Designing a minibinder against a DUF3168 domain-containing protein

A phenylalanine on a target helix is the landmark of this site, its aromatic ring lying beside a loop rich in proline. The target is a DUF3168 domain-containing protein from Pseudomonadota, and the binder is a helical minibinder of 91 residues. Every structure here is a computed model, and every binding outcome is a prediction rather than a measurement.

Target sequence: MTNASFALQSAVFAALCADETMQSLVGVPPRLYDAVPPNPVFPYAVLGDGSETNAGTATEESSEHILTLTAWSQNGGHAESKSIADAIRFRLNNATLSLDGHALVDLRFVDCDYARQTDGETYSAKLRFRAVTEPI

Starting binder: SSELAEELLEIAEEIESPAFYGQVANIIQEEELSDEELEELKEDFEEMVEEFEEEYEEYKEEYGDEEAFSYLTNKLMKKLLQKVKEIKEEQ

Computed backbone of the complex, before any changes:
């Protein structure tokens, strides 16, 4: 049986890989990573830290997930990283996704933080989502 | 066929990368490969994953686990995409 967190993250990546707006922003195939390669080509997005918490009851098994994604850009300002974040949010917020061995009950955008890095060249957009899954 | 597709995804899961798994799942869905094409892809993919595992053990000793994983999973994805392109061009 596939772990719920892995199933969720895999389905998220599959959805973003197929998305035309993502392809226009981060390439074909899209530069979407869970482990960033050395000297990455900008822009790209990467899976960040997350969590899974028991959300079940005495009669129903359920998990609550926090999932983060960070877009990275070096294109002279916040515009590019913001566009990538908007594309991610648009595709994932309230999305219906097929998870192996689990049902996705809810997937919801929580917030996004925009930052300019200390090198003065790199810009980030860090998105946070909350999801609820149940075993099938 | 869904059985061959499931076998490919089980192989992809061995990499333990949601990004890699998601890309493989997308390829299977979008390319609409025949059973013959899926079988050809599966045979090559098994060999690529074996090569990945060997290279990973060598690279992580010299460069560390995180750097080896990221470099080699991306190399593996490039190889897979090239093979899919080759299979489709045989049509």

At the start, binder helix 2 lays P18, A19, Y21, Q23 and N26 along the target helix that carries F6, F13 and C17. Binder E13, on helix 1, also reaches F6, and binder S17 hydrogen bonds to D34 in the target loop. Binder helix 4 meets that loop through F69, S70, N74 and L81. Each mutant is compared with the parent sequence, meaning the best design so far, and all substitutions are in the binder.

Mutant 1. In terms of predicted binding, Q23E is a step backward from the parent sequence. Binder Q23, on helix 2, rests against target C17 and hydrogen bonds to the backbone of target P30. Glutamate has a similar shape but cannot donate a hydrogen bond to a backbone carbonyl, which may explain the loss. The mutant has no reliable modeled pose in which to check this, and glutamine stays.

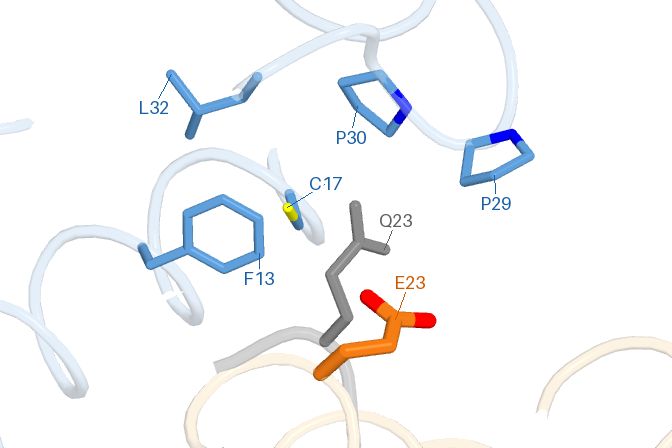
Q23E near target C17, P30 and L32, with the old side chain in gray, the new one in orange and target residues in blue. Dashes in these pictures mark polar contacts in a single prediction; a bond that most other predictions lack is treated as absent in the text.

Mutant 2. S70L registers as a large regression in predicted binding. Binder S70, on helix 4, touches target A35 and hydrogen bonds to the backbone of target V36. Leucine lacks the hydroxyl and is much bulkier. Crowding against the loop is plausible, although the mutant cannot be placed with confidence. The parent sequence is kept.

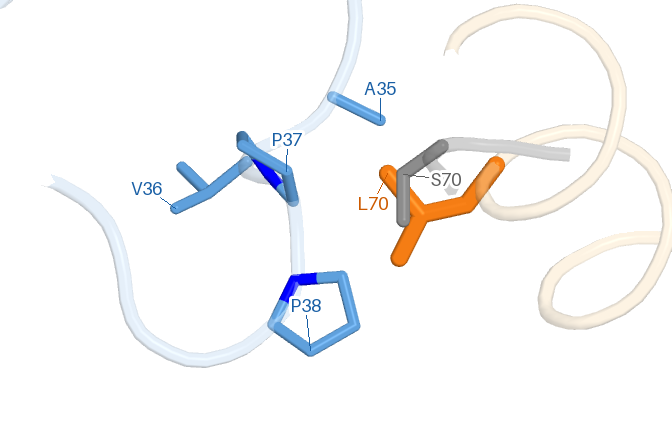
S70L beside target A35, V36, P37 and P38.

Mutant 3. Per the model, binding after E13D moves downward. Binder E13 leans on the ring of target F6, while aspartate, shorter by a methylene, only grazes it. Binder Q23 also loses its hold on target C17 and P30. Reach appears to matter at this helix 1 position, and glutamate is retained.

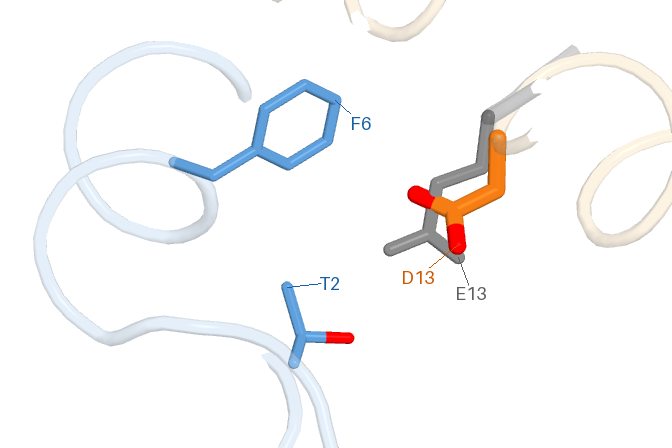
E13D with target T2 and F6.

Mutant 4. If A19H is made, binding is expected to be severely compromised. Binder A19, early in helix 2, nestles among target F13, Y33 and D34, and its backbone hydrogen bonds to D34. An imidazole ring probably needs more room than this spot offers, though the modeled complex is too uncertain to show new contacts. The substitution is dropped.

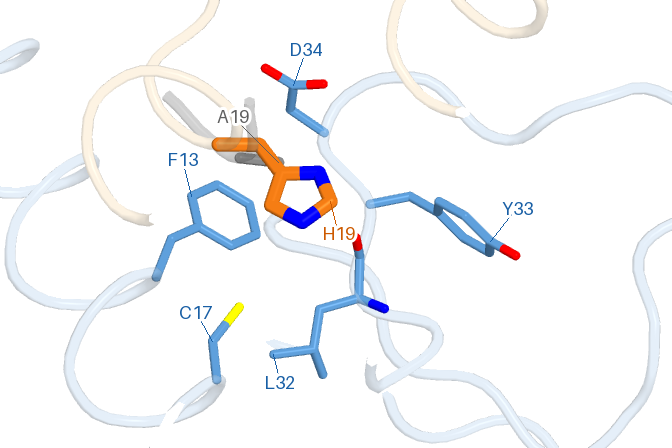
A19H among target F13, L32, Y33 and D34.

Mutant 5. When N74D is introduced, binding is predicted to improve. On helix 4, asparagine and aspartate both lie against target P37, so the contacts do not explain the gain. The substitution adds a negative charge with almost no change in shape, which makes an electrostatic effect one possibility. N74D joins the parent sequence.

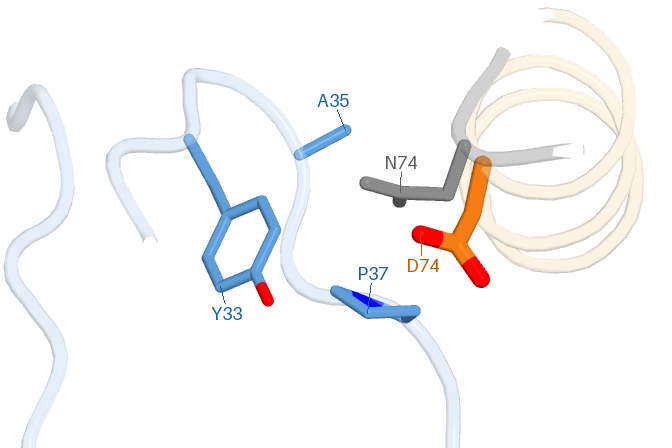
N74D near target Y33, A35 and P37.

Mutant 6. For modeled binding, A19L+L81P is a long step backward. Binder L19 touches target F13 and L32, giving up alanine's contacts with Y33 and D34, including the backbone hydrogen bond. On helix 4, P81 loses the contact that leucine makes with target P29, and proline also tends to disrupt helices. Helix 2 seems to shift: binder Y21 and N26 find target D100 and A14, respectively, while binder Q23 loses its bond to target P30. Either substitution could be responsible, and neither is kept.

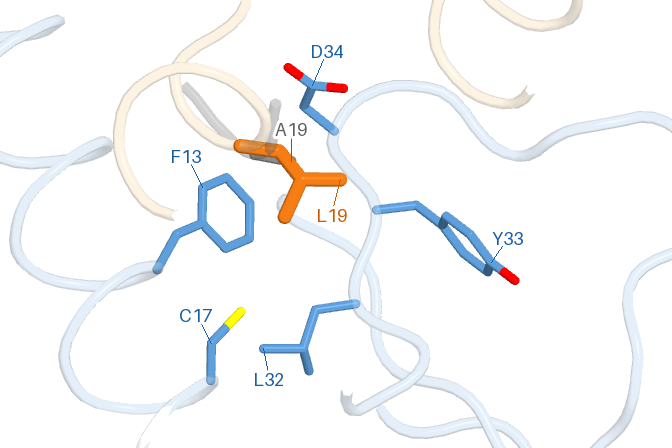
A19L among target F13, L32, Y33 and D34.

Mutant 7. A25M+N26Y registers as an improvement in predicted binding. On helix 2, A25 has no lasting contact with the target, whereas methionine reaches target A14. Binder Y26 keeps asparagine's contacts with target C17 and A18 and adds a hydrogen bond to the target's Q23. The binder's own Q23 loses its bond to target P30. The larger side chains probably cover the target helix more fully, but their contributions cannot be separated. Both are carried forward with N74D.

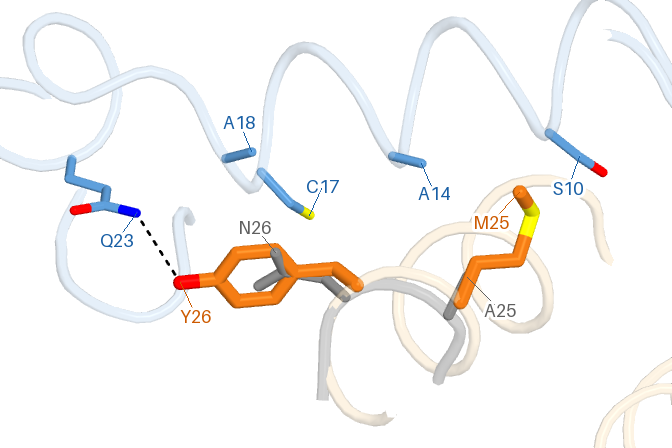
A25M+N26Y facing target S10, A14, C17, A18 and Q23.

Mutant 8. After S70W, modeled binding moves sharply downward. Tryptophan lies on target P37 and P38, abandoning serine's contacts with A35 and V36. Its binder neighbors F69 and Y71 lose target A35 and P38, respectively, and binder Q23 leaves target C17. Together with S70L, this suggests that bulk at position 70 pushes helix 4 out of place. The parent sequence stands.

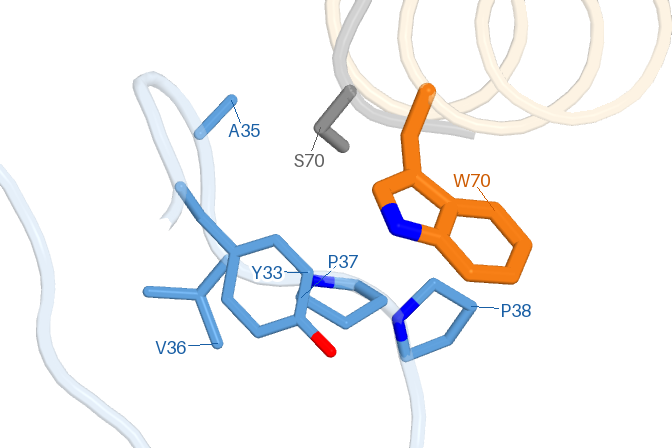
S70W beside target A35, V36, P37 and P38.

Mutant 9. If E16M+P18D is made, binding is expected to suffer greatly. Binder E16, in a loop, only brushes target F6, but P18, at the start of helix 2, fits against target F6, Q9 and F13. Placing a carboxylate between aromatic rings is likely to be costly, because it must shed water. No dependable pose emerges, however, and methionine may share the blame. Both substitutions are discarded.

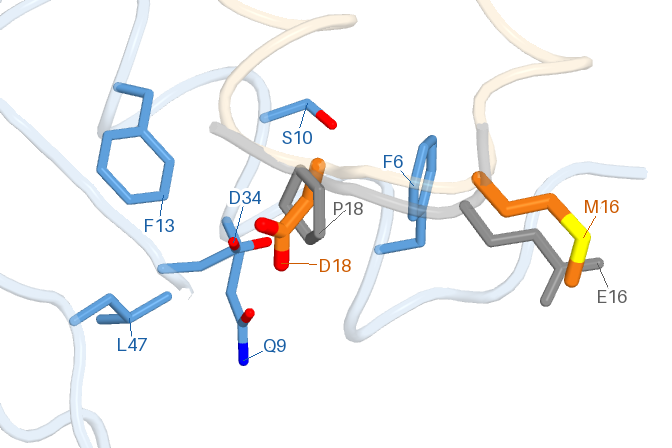
E16M+P18D near target F6, Q9, F13 and D34.

Mutant 10. With D74L introduced, binding is predicted to weaken. Leucine touches target P37 just as aspartate does, so the contacts again give no explanation. Aspartate now outperforms both an amide and a hydrocarbon of similar shape, hinting that its charge is useful. D74 remains.

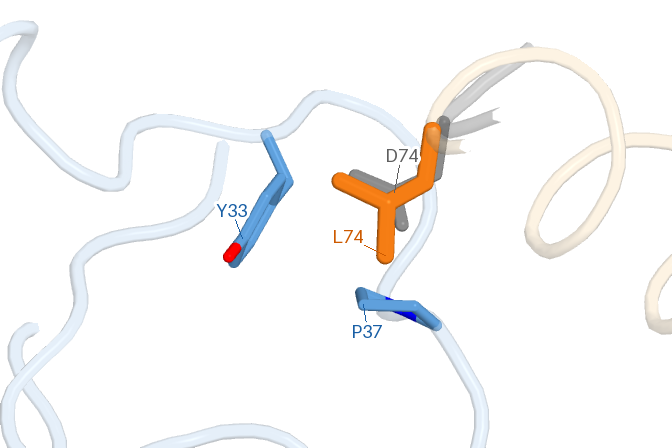
D74L with target Y33 and P37.

Mutant 11. In terms of predicted binding, S70A is an improvement over the parent sequence. Alanine keeps the contact with target A35 and gives up the hydrogen bond to the backbone of target V36. That bond is evidently dispensable, so size is the likelier problem with leucine and tryptophan. Alanine may gain by favoring the helix and having no hydroxyl to bury. The parent sequence now carries A25M+N26Y+S70A+N74D.

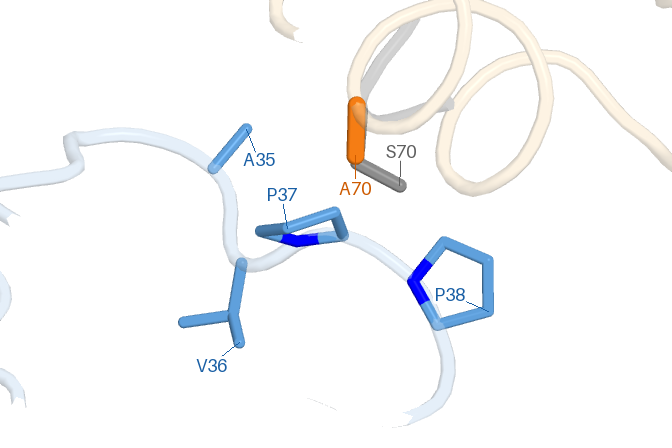
S70A beside target A35, V36, P37 and P38.

Mutant 12. A19Q+L81W comes out as a regression in computed binding. Binder W81 rests on target P29, as leucine does. Binder Q19 still touches target F13 and Y33, but it bonds to the backbone of D34 and no longer nestles against that residue. Binder S17 loses its hydrogen bond to D34, binder E13 leaves target F6, and binder Q23 loses the bond it makes to the backbone of target L32 in the parent sequence. This mutant alone cannot separate the two substitutions, and neither is adopted.

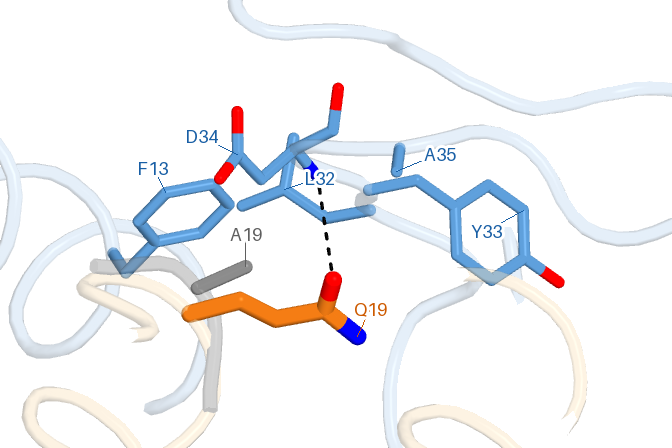
The A19Q substitution of this pair, with target F13, Y33 and D34.

Mutant 13. Per the model, binding after A19Q alone moves downward. Glutamine hydrogen bonds to the backbones of target L32 and D34, but binder S17 loses D34, and binder Q23 loses target C17 and L32. The new bonds seem to come at the expense of the neighbors. A19Q is thus unfavorable even without L81W, and alanine stays.

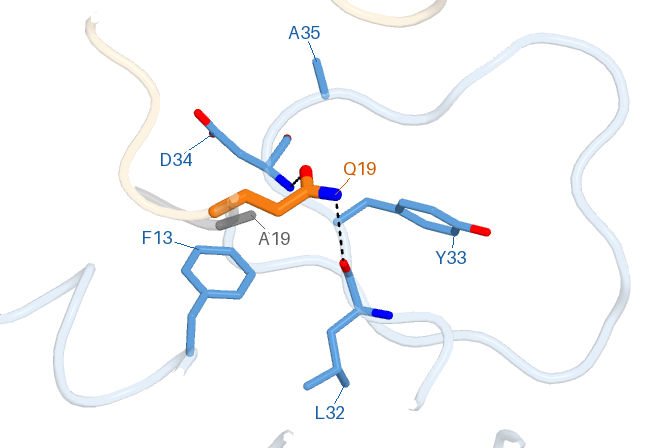
A19Q among target F13, L32, Y33 and D34.

Mutant 14. If E6R+A19Q is made, binding is expected to be compromised. On helix 1, E6 makes no consistent target contact, while arginine forms a salt bridge with target D100. Binder Q19 behaves as it does alone, with the same losses at binder S17 and Q23. Whatever the salt bridge contributes, it does not offset the glutamine, and the pair is set aside.

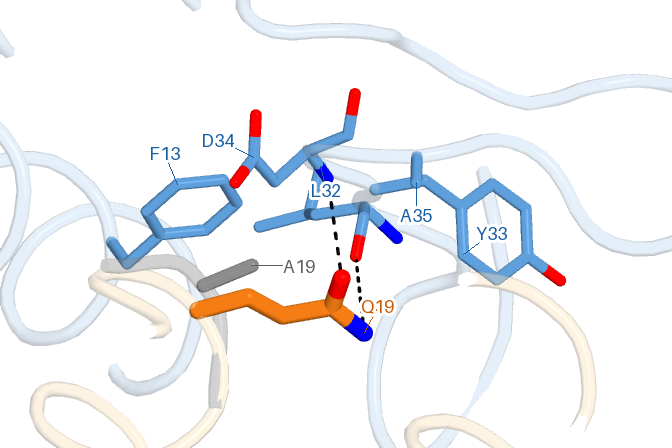
A19Q in the E6R+A19Q mutant, near target F13, L32, Y33 and D34.

Mutant 15. When D65E+M77V is introduced, binding is predicted to weaken greatly. Neither helix 4 position holds a steady contact with the target before or after, and the loss of the bond from binder Q23 to target L32 hardly explains so large an effect. Valine is beta-branched and suits helices less well than methionine, so a disturbance of the binder's own fold is possible. The parent sequence is unchanged.

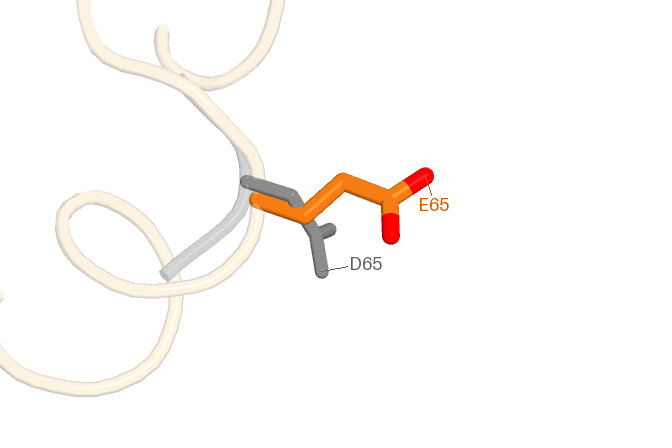
D65E, with no target residue near enough to be drawn.

Mutant 16. For predicted binding, A19Q+Q91N is a step backward. Position 91, the binder's C terminus, has no lasting target contact with either side chain. Binder Q19 again bonds to the backbones of target L32 and D34, while binder E13, S17 and Q23 lose target F6, D34 and C17, respectively. The result resembles A19Q alone, and neither substitution is kept.

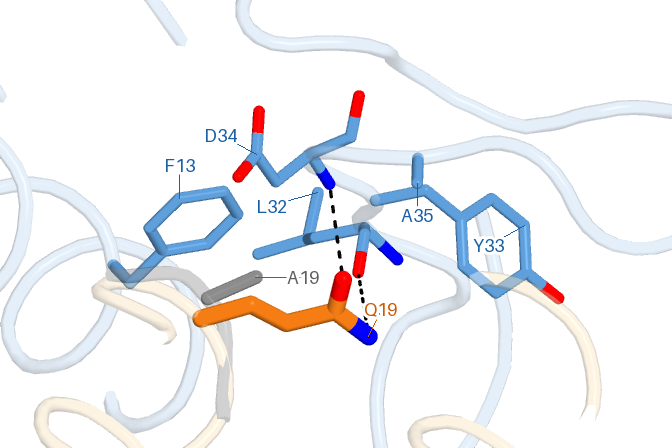
A19Q in the A19Q+Q91N mutant, near target F13, L32, Y33 and D34.

Mutant 17. A19D registers as a large regression in modeled binding. Aspartate stays against target F13, Y33 and D34 and bonds to the D34 backbone, but its negative charge sits close to that of D34. Binder S17, P18 and M25 lose target D34, F13 and A14, respectively. Repulsion probably adds to the crowding inferred for other replacements of this alanine. A19 is retained.

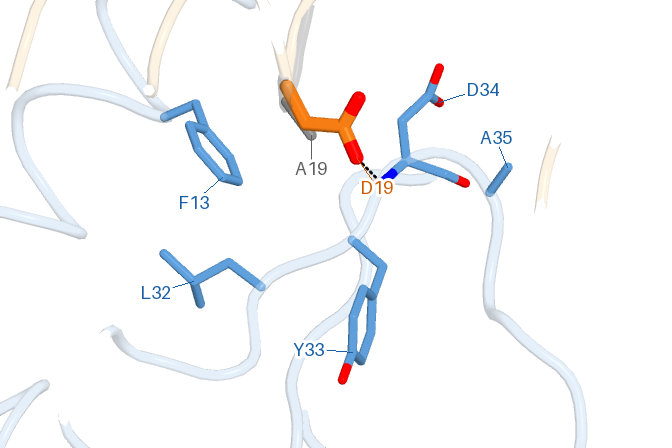
A19D among target F13, Y33, D34 and A35.

Mutant 18. After A19Q+E39R, computed binding moves downward. Position 39, on helix 3, does not steadily engage the target as either glutamate or arginine. Binder Q19 touches target F13 and Y33 and bonds to the D34 backbone, with the same losses at binder E13, S17 and Q23 as in mutant 16. Glutamine is again the likely cause, and the pair is not carried forward.

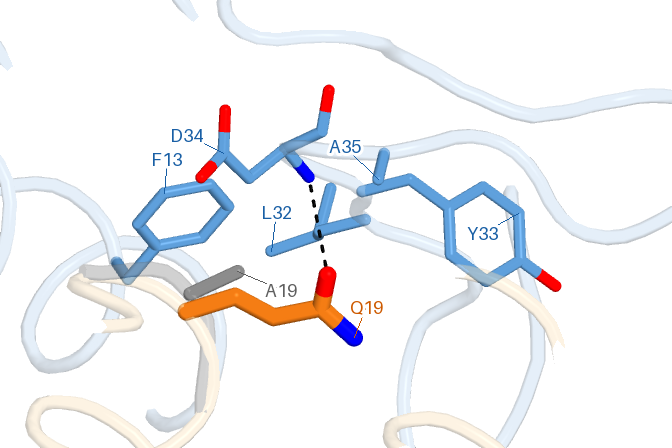
A19Q in the A19Q+E39R mutant, near target F13, Y33 and D34.

The best design overall is mutant 11, which carries A25M+N26Y+S70A+N74D. It is predicted to bind far better than the starting binder, and its interface is modeled with confidence.

Final binder: SSELAEELLEIAEEIESPAFYGQVMYIIQEEELSDEELEELKEDFEEMVEEFEEEYEEYKEEYGDEEAFAYLTDKLMKKLLQKVKEIKEEQ

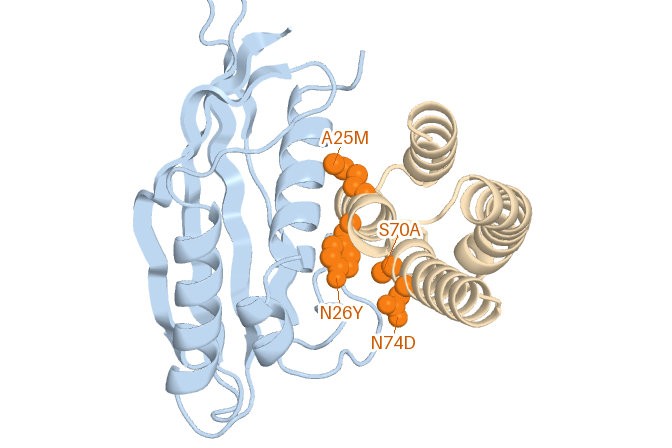
The final complex, with the target in pale blue, the binder in pale orange and the side chains that differ from the start as orange spheres.

Against the target helix, the predictions favor side chains that cover nonpolar surface. Binder P18 and Y21 meet target F6, with P18 also on F13, and position 13 does better with glutamate's reach than with aspartate. Farther along, the larger binder pair M25 and Y26 spans target S10, A14, C17 and A18. At binder position 23, glutamine, which can donate a hydrogen bond to the target backbone, is preferred to glutamate.

Against the target loop, the predictions favor a close fit: alanine at binder positions 19 and 70, an undisturbed hydrogen bond from binder S17 to target D34, and aspartate at position 74 beside target P37. Binder F69, Y71 and L81 complete this surface. The models argue against bulk at 19 or 70 and against negative charge beside target D34. Aspartate at 18, proline at 81 and D65E+M77V also call for caution, although that evidence comes only from paired substitutions.